# Designing a nanobody against a DUF6950 protein

The target is a DUF6950 domain-containing protein from Bradyrhizobium.

Target sequence: MIRLSDYLARVSDRAFAYGGLDCCTFMADWLVGRGFADPMADRRGCYASRGEYEAQMQEEGGIVRSCSRRFRAIGLVGRVKDARAGDVCLVRVPVLMGDGATALGATGAICVSGLLRAVVTPDAGLVLARLPVVCAWGLPDA

Starting nanobody, numbered sequentially rather than by an antibody scheme: EVQLVESGGGLVQAGGSLRLSCVASGIISDSTFLAWYRQPPGNERDWVATIVGGSTFYADSVKGRFTVSRDNAKNTLYLQMNSLEPEDTATYYCWDLDDDIWGQGTLVTVSS

All structures and binding effects described here are computed, not measured.

## CDR3 and CDR2

What happens when L97V shortens a leucine in the binder's CDR3?

Result: The change is predicted to weaken binding greatly. L97 rests against target L4 and V112, and with valine the binder cannot be placed reliably. Leucine's extra reach may be needed to meet these nonpolar residues.

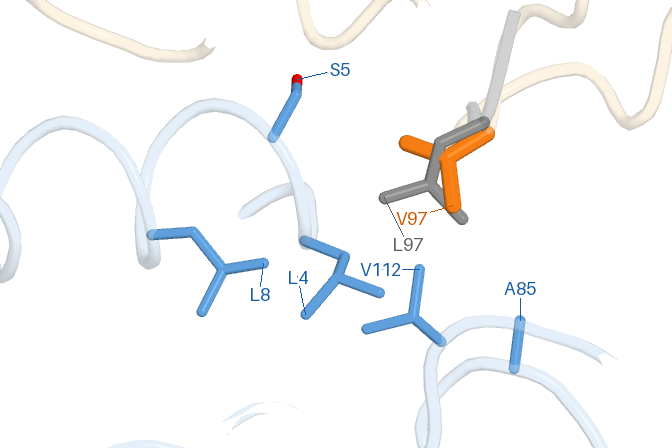
L97V near target L4, S5, L8 and V112, with the old side chain gray, the new one orange and target residues blue. Here and below, any dashes link polar atoms that lie close in one sampled model; the description keeps to bonds found in a majority of the models.

What if a neighboring aspartate also becomes tryptophan, in L97V+D98W?

Result: This design is strongly disfavored by the calculation. Binder D98 had formed a salt bridge with target R3 and a hydrogen bond with target S5, but no dependable complex emerges now. L97V is already damaging alone, so the tryptophan's effect is unknown.

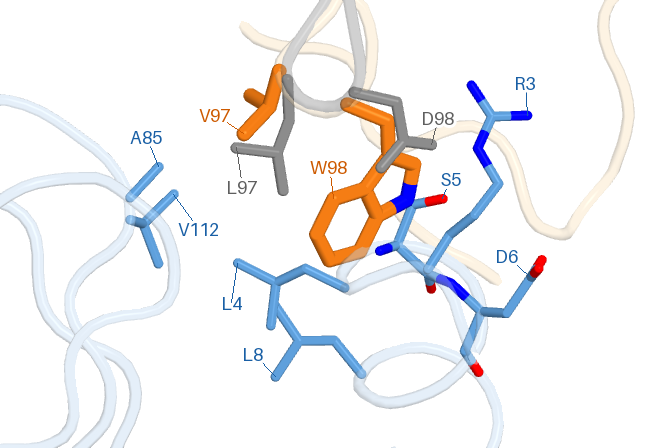
L97V+D98W laid onto the earlier design's pose, near target R3, L4, S5 and V112.

How does a longer side chain fare in CDR2, with T50M?

Result: It brings a large predicted loss. Binder T50 sits against target L128, and methionine leaves the binding arrangement uncertain. There may be room here only for a compact residue.

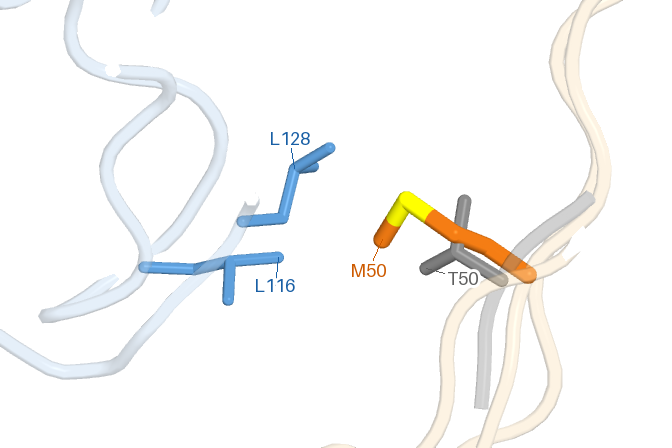
T50M beside target L116 and L128.

Further along CDR2, what does S55N+F57L do?

Result: The pair is predicted to bind worse. Binder S55 only grazed target S12, whereas N55 hydrogen-bonds to S12 and D13. However, binder F57 covered target strand residues L126, V127 and L128, and L57 reaches only L128. The new polar bonds may not repay the lost nonpolar contact.

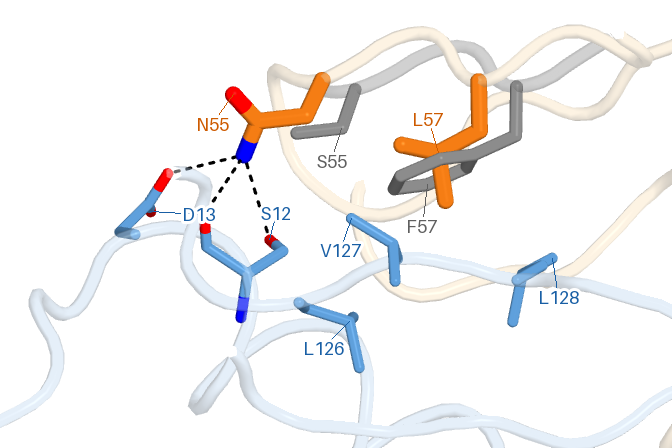
S55N+F57L with target S12, D13, L126, V127 and L128.

Can leucine stand in for the CDR3 tryptophan, as W95L?

Result: The change is predicted to be very harmful. W95 lies against target V112 and S113, and the leucine design has no trustworthy placement. The broad ring probably supplies a surface that leucine cannot match.

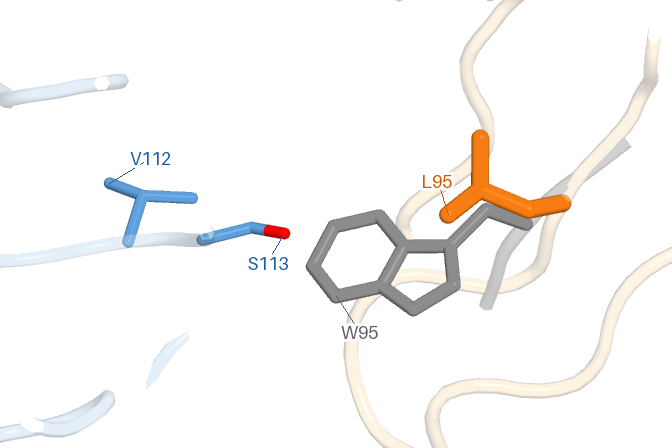
W95L beside target V112 and S113.

## The loops facing the target's helix and strands

The starting sequence is still the working design. What follows from T32I+D99Y, in CDR1 and CDR3?

Result: This is a predicted gain, and both changes enter the working design. Binder T32 had no lasting contact, while I32 lies against S5 and D6 of the target helix. Binder D99 brushed target R3, and Y99 makes no consistent contact.

Elsewhere, the binder's D30 backbone and S55 gain hydrogen bonds to target R3 and S12, respectively. Binder S31 lets go of target D6, and binder D98 packs less against R3. Isoleucine's added surface is a plausible cause of the gain, but neither change is tested alone.

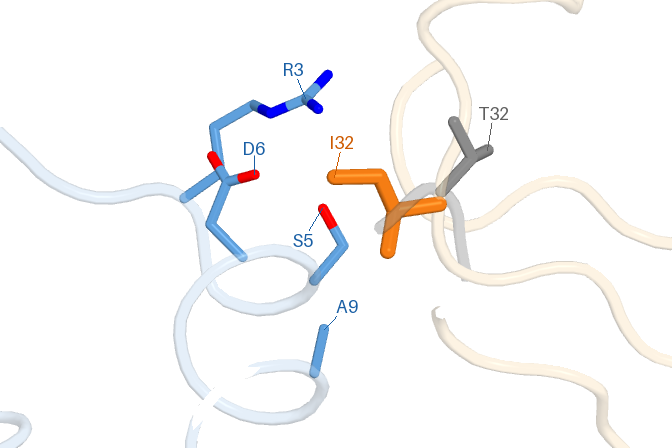
T32I near target R3, S5, D6 and A9.

How does this working design respond to F57L+L97Q, in CDR2 and CDR3?

Result: It is predicted to bind far worse. Binder L57 keeps target L126 and L128 but loses V127. Binder L97 had been touching target L4 and S5, and Q97 retains only L4. Both the missing ring and a polar amide beside a target leucine could contribute.

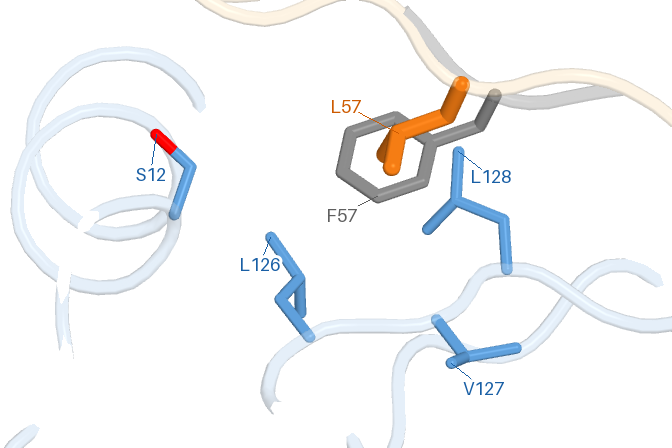
F57L with target S12, L126, V127 and L128.

What if CDR1 gains one aromatic ring and gives up another, in D30W+F33V?

Result: The calculation strongly disfavors the exchange. Binder W30 loses the backbone hydrogen bond to target R3. Binder F33 spanned target S5, L8, V112 and L128, but V33 meets only S5. Valine seems too short to bridge helix and strands, and new contacts from binder W47 to target A129 and R130 apparently do not compensate.

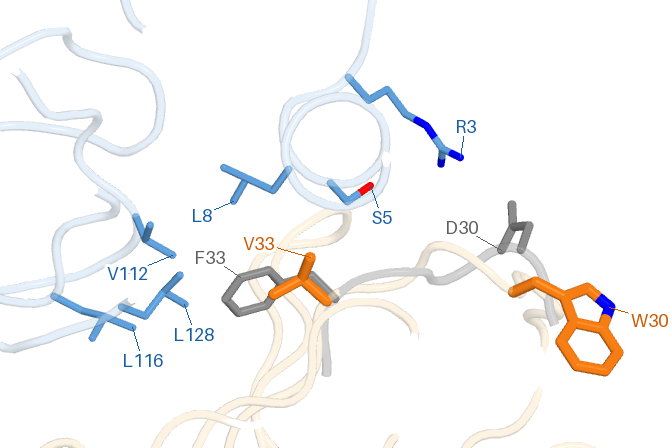
D30W+F33V near target R3, S5, L8, V112 and L128.

What does V52W+F57M do in CDR2?

Result: The predicted loss is large. Binder V52 had touched target L8 and A9 while F57 covered the target's L126 to L128 stretch. The new complex is too uncertain to interpret. Crowding by tryptophan and removal of the phenyl ring are both possible causes.

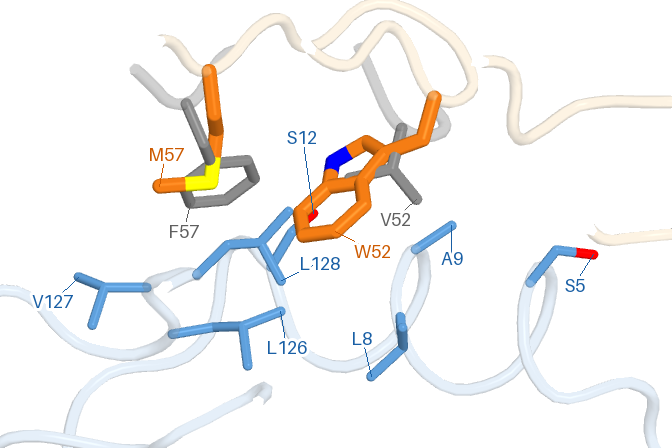
V52W+F57M near target L8, A9, L126, V127 and L128.

What about a smaller CDR2 residue and a CDR3 charge reversal, T50A+D98K?

Result: Together they are predicted to weaken binding. Binder A50 hardly reaches target L128, threonine's former partner. Binder K98 still touches target R3 and makes a backbone hydrogen bond with it, but the salt bridge and the bond to target S5 are gone. A positive charge probably suits that arginine less well, although alanine may share the cost.

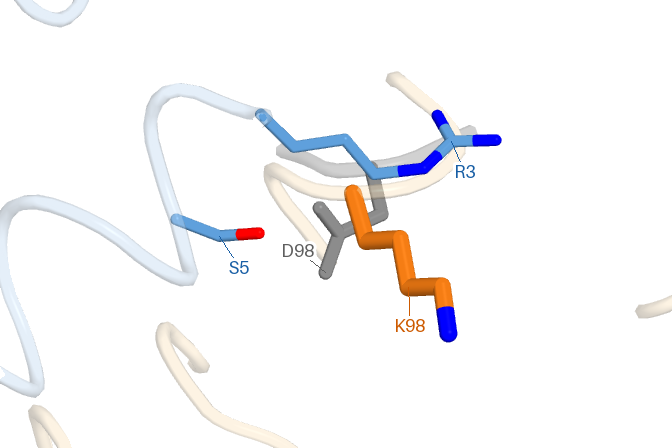
D98K beside target R3 and S5.

Does one extra carbon matter in CDR2, with V52L?

Result: The change is predicted to strengthen binding and joins the working design. L52 meets the same target residues as valine, L8 and A9. Leucine may fit this nonpolar helix face more snugly. The contacts alone do not explain the gain, since binder F33, S55 and F57 actually lose contact with target S5, S12 and V127, respectively, in the form of packing or a hydrogen bond.

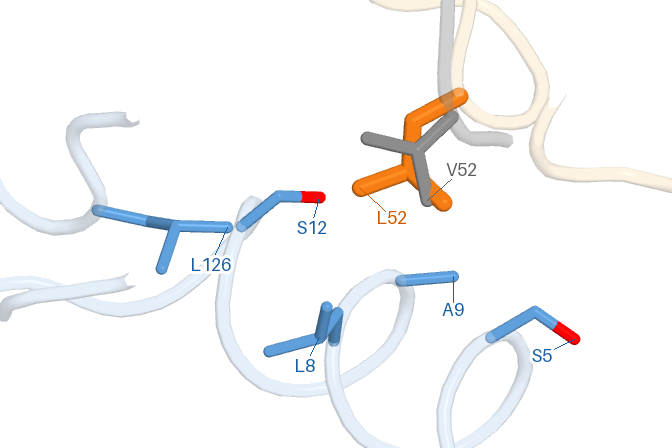
V52L near target S5, L8, A9, S12 and L126.

How does F33V+D98E fare, shrinking a CDR1 residue and lengthening the CDR3 acid?

Result: It is predicted to bind much worse. Binder F33 had contacted target L8, V112 and L128, and binder D98 had engaged target R3 and S5. No reliable arrangement replaces these contacts. Glutamate keeps the charge, so suspicion falls on the missing ring, though the acid's length could matter too.

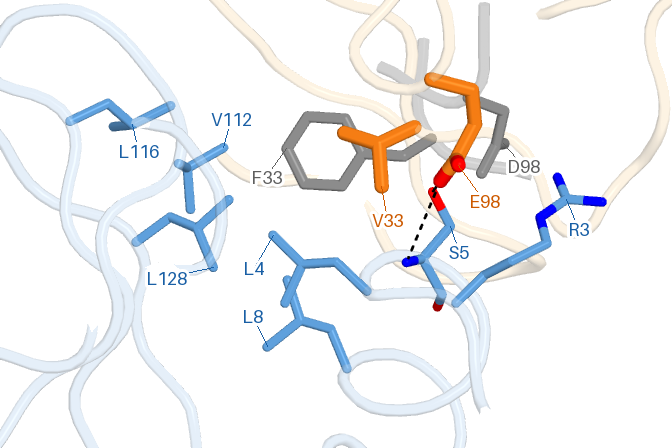
F33V+D98E near target R3, S5, L8, V112 and L128.

What comes of D30M+F57L, in CDR1 and CDR2?

Result: The pair is predicted to be very harmful. Binder D30 held target R3 through a backbone hydrogen bond and a salt bridge, and M30 keeps neither. Binder L57 touches target V127 and L128, where F57 touched L126 and L128. Either change could be responsible.

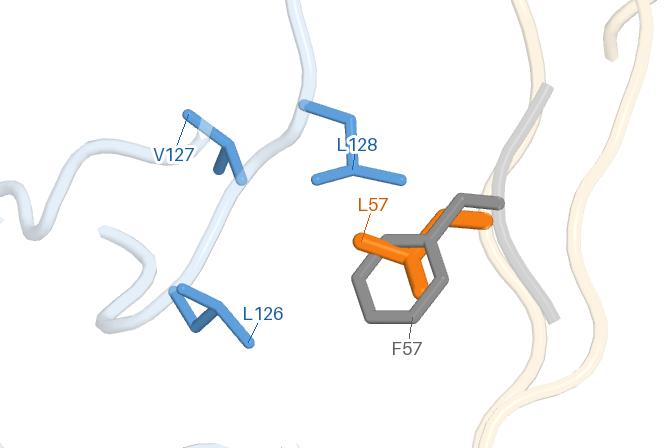
F57L beside target L126, V127 and L128.

What if CDR1 gains a glycine and CDR2 trades one for lysine, in D30G+G53K?

Result: The design is favored by the calculation, and both changes are carried forward. Binder G30 gives up the salt bridge to target R3 but keeps the backbone hydrogen bond. Binder K53 just brushes target A9, where G53 had no stable contact. That salt bridge appears dispensable, but the contacts offer no clear reason for the gain.

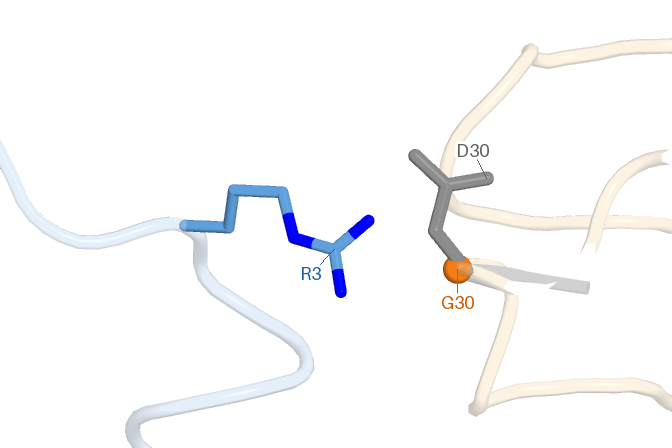
D30G beside target R3.

## Around target L128

How do two beta-branched residues fare in CDR2, with L52I+F57V?

Result: They bring a large predicted loss. Binder L52 had rested on target L8 and A9, and binder F57 on target L126 and L128. The new design cannot be positioned with confidence. Branching near the backbone may fit poorly, or valine may simply cover too little of the strand.

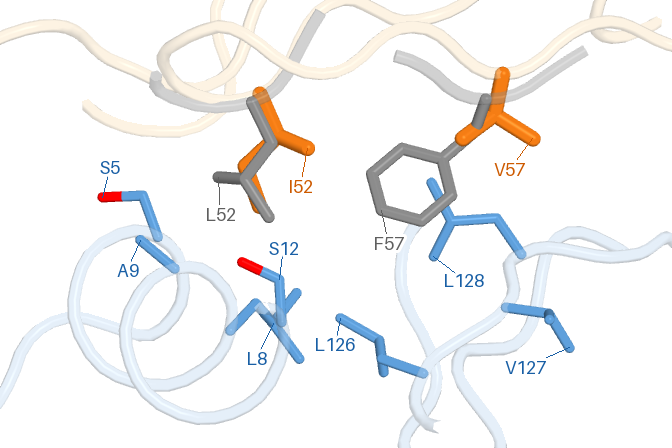
L52I+F57V near target L8, A9, L126 and L128.

What happens when T50Y+S55K enlarges two CDR2 side chains?

Result: Predicted binding weakens sharply. Binder K55 turns a glancing contact into a hydrogen bond with target S12 and adds a salt bridge to target D13. Binder Y50 touches target L128 as threonine did, but binder W47 and F57 both lose L128, and F57 also loses L126. The bulky tyrosine may displace its neighbors.

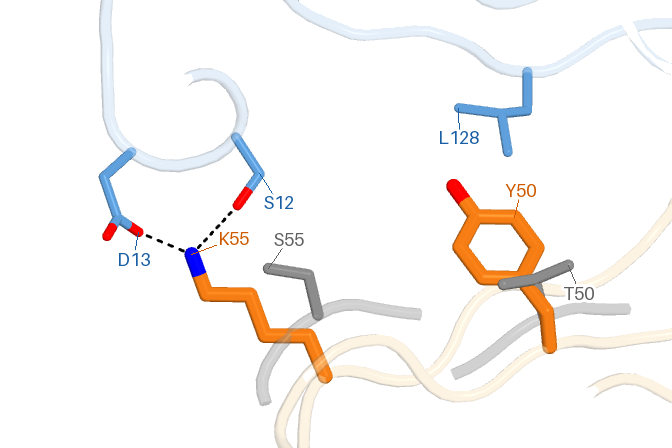
T50Y+S55K with target S12, D13 and L128.

What if the same threonine swaps its hydroxyl for a methyl group, in T50V?

Result: The change is predicted to be harmless, with no clear benefit, so the working design keeps T50. V50 still meets target L128, although binder Y37 loses its hydrogen bond to target S113. Size and shape seem to matter more here than the hydroxyl.

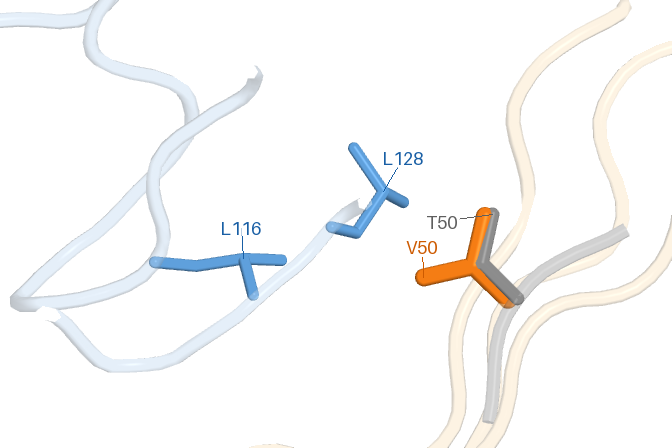
T50V beside target L116 and L128.

Can leucine take the place of the CDR1 phenylalanine, as F33L?

Result: The design is predicted to bind worse. Binder F33 pressed against target L8, V112 and L128, while L33 only skims these and S5. Binder W47 also shifts from target L128 to A129, and binder F57 loses target L126. Nonpolar character alone appears insufficient without the ring's breadth.

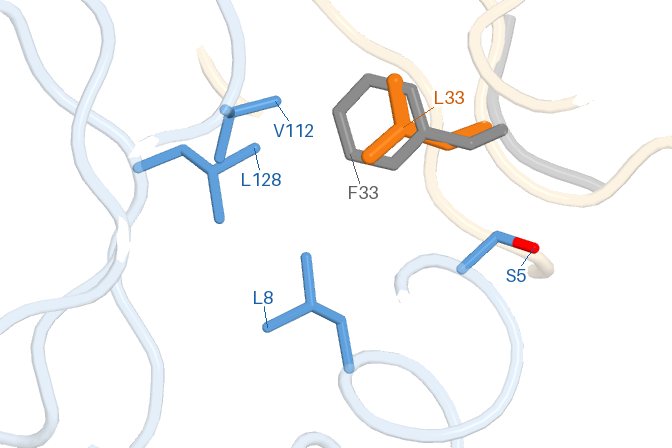
F33L near target S5, L8, V112 and L128.

## The whole interface

The best design carries D30G+T32I+V52L+G53K+D99Y. It is predicted to bind far better than the start, and its interface is modelled with confidence.

Final sequence: EVQLVESGGGLVQAGGSLRLSCVASGIISGSIFLAWYRQPPGNERDWVATILKGSTFYADSVKGRFTVSRDNAKNTLYLQMNSLEPEDTATYYCWDLDYDIWGQGTLVTVSS

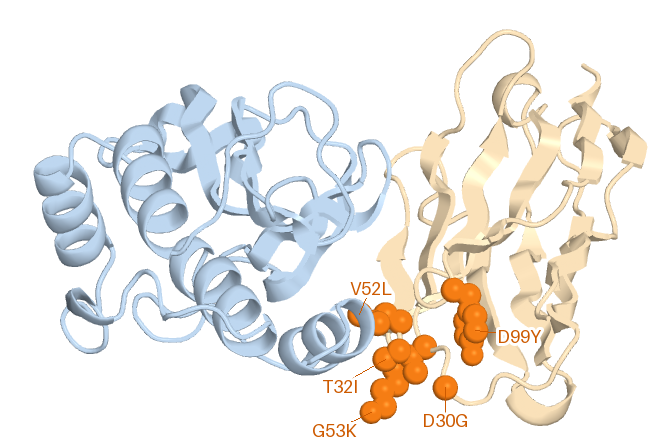
The final complex, with the target pale blue, the binder pale orange and side chains that differ from the start as orange spheres.

The predictions favor broad nonpolar coverage of the target's helix and strands. On the binder, this means aromatic F33 against target L8, V112 and L128, and W95 against target V112 and S113. Leucine is preferred to valine at binder positions 52 and 97, both facing the helix, and position 50 suits a compact threonine or valine. Binder F57, over target L126 and L128, also looks worth keeping: every design replacing it is disfavored, although each carries a second change.

Around this core, the favored design uses D98 to engage target R3 and S5, the G30 backbone to hold R3, and I32 to cover target S5 and D6. Support for these comes only from paired changes. Binder framework residues Y37, D46 and W47 meet target S113, R130 and the L116/L128 pair, respectively, but are never varied.

The predictions argue against shrinking binder positions 33, 95 or 97, putting a long or bulky residue at 50, or giving up coverage of the target strand in exchange for polar bonds to target S12 and D13.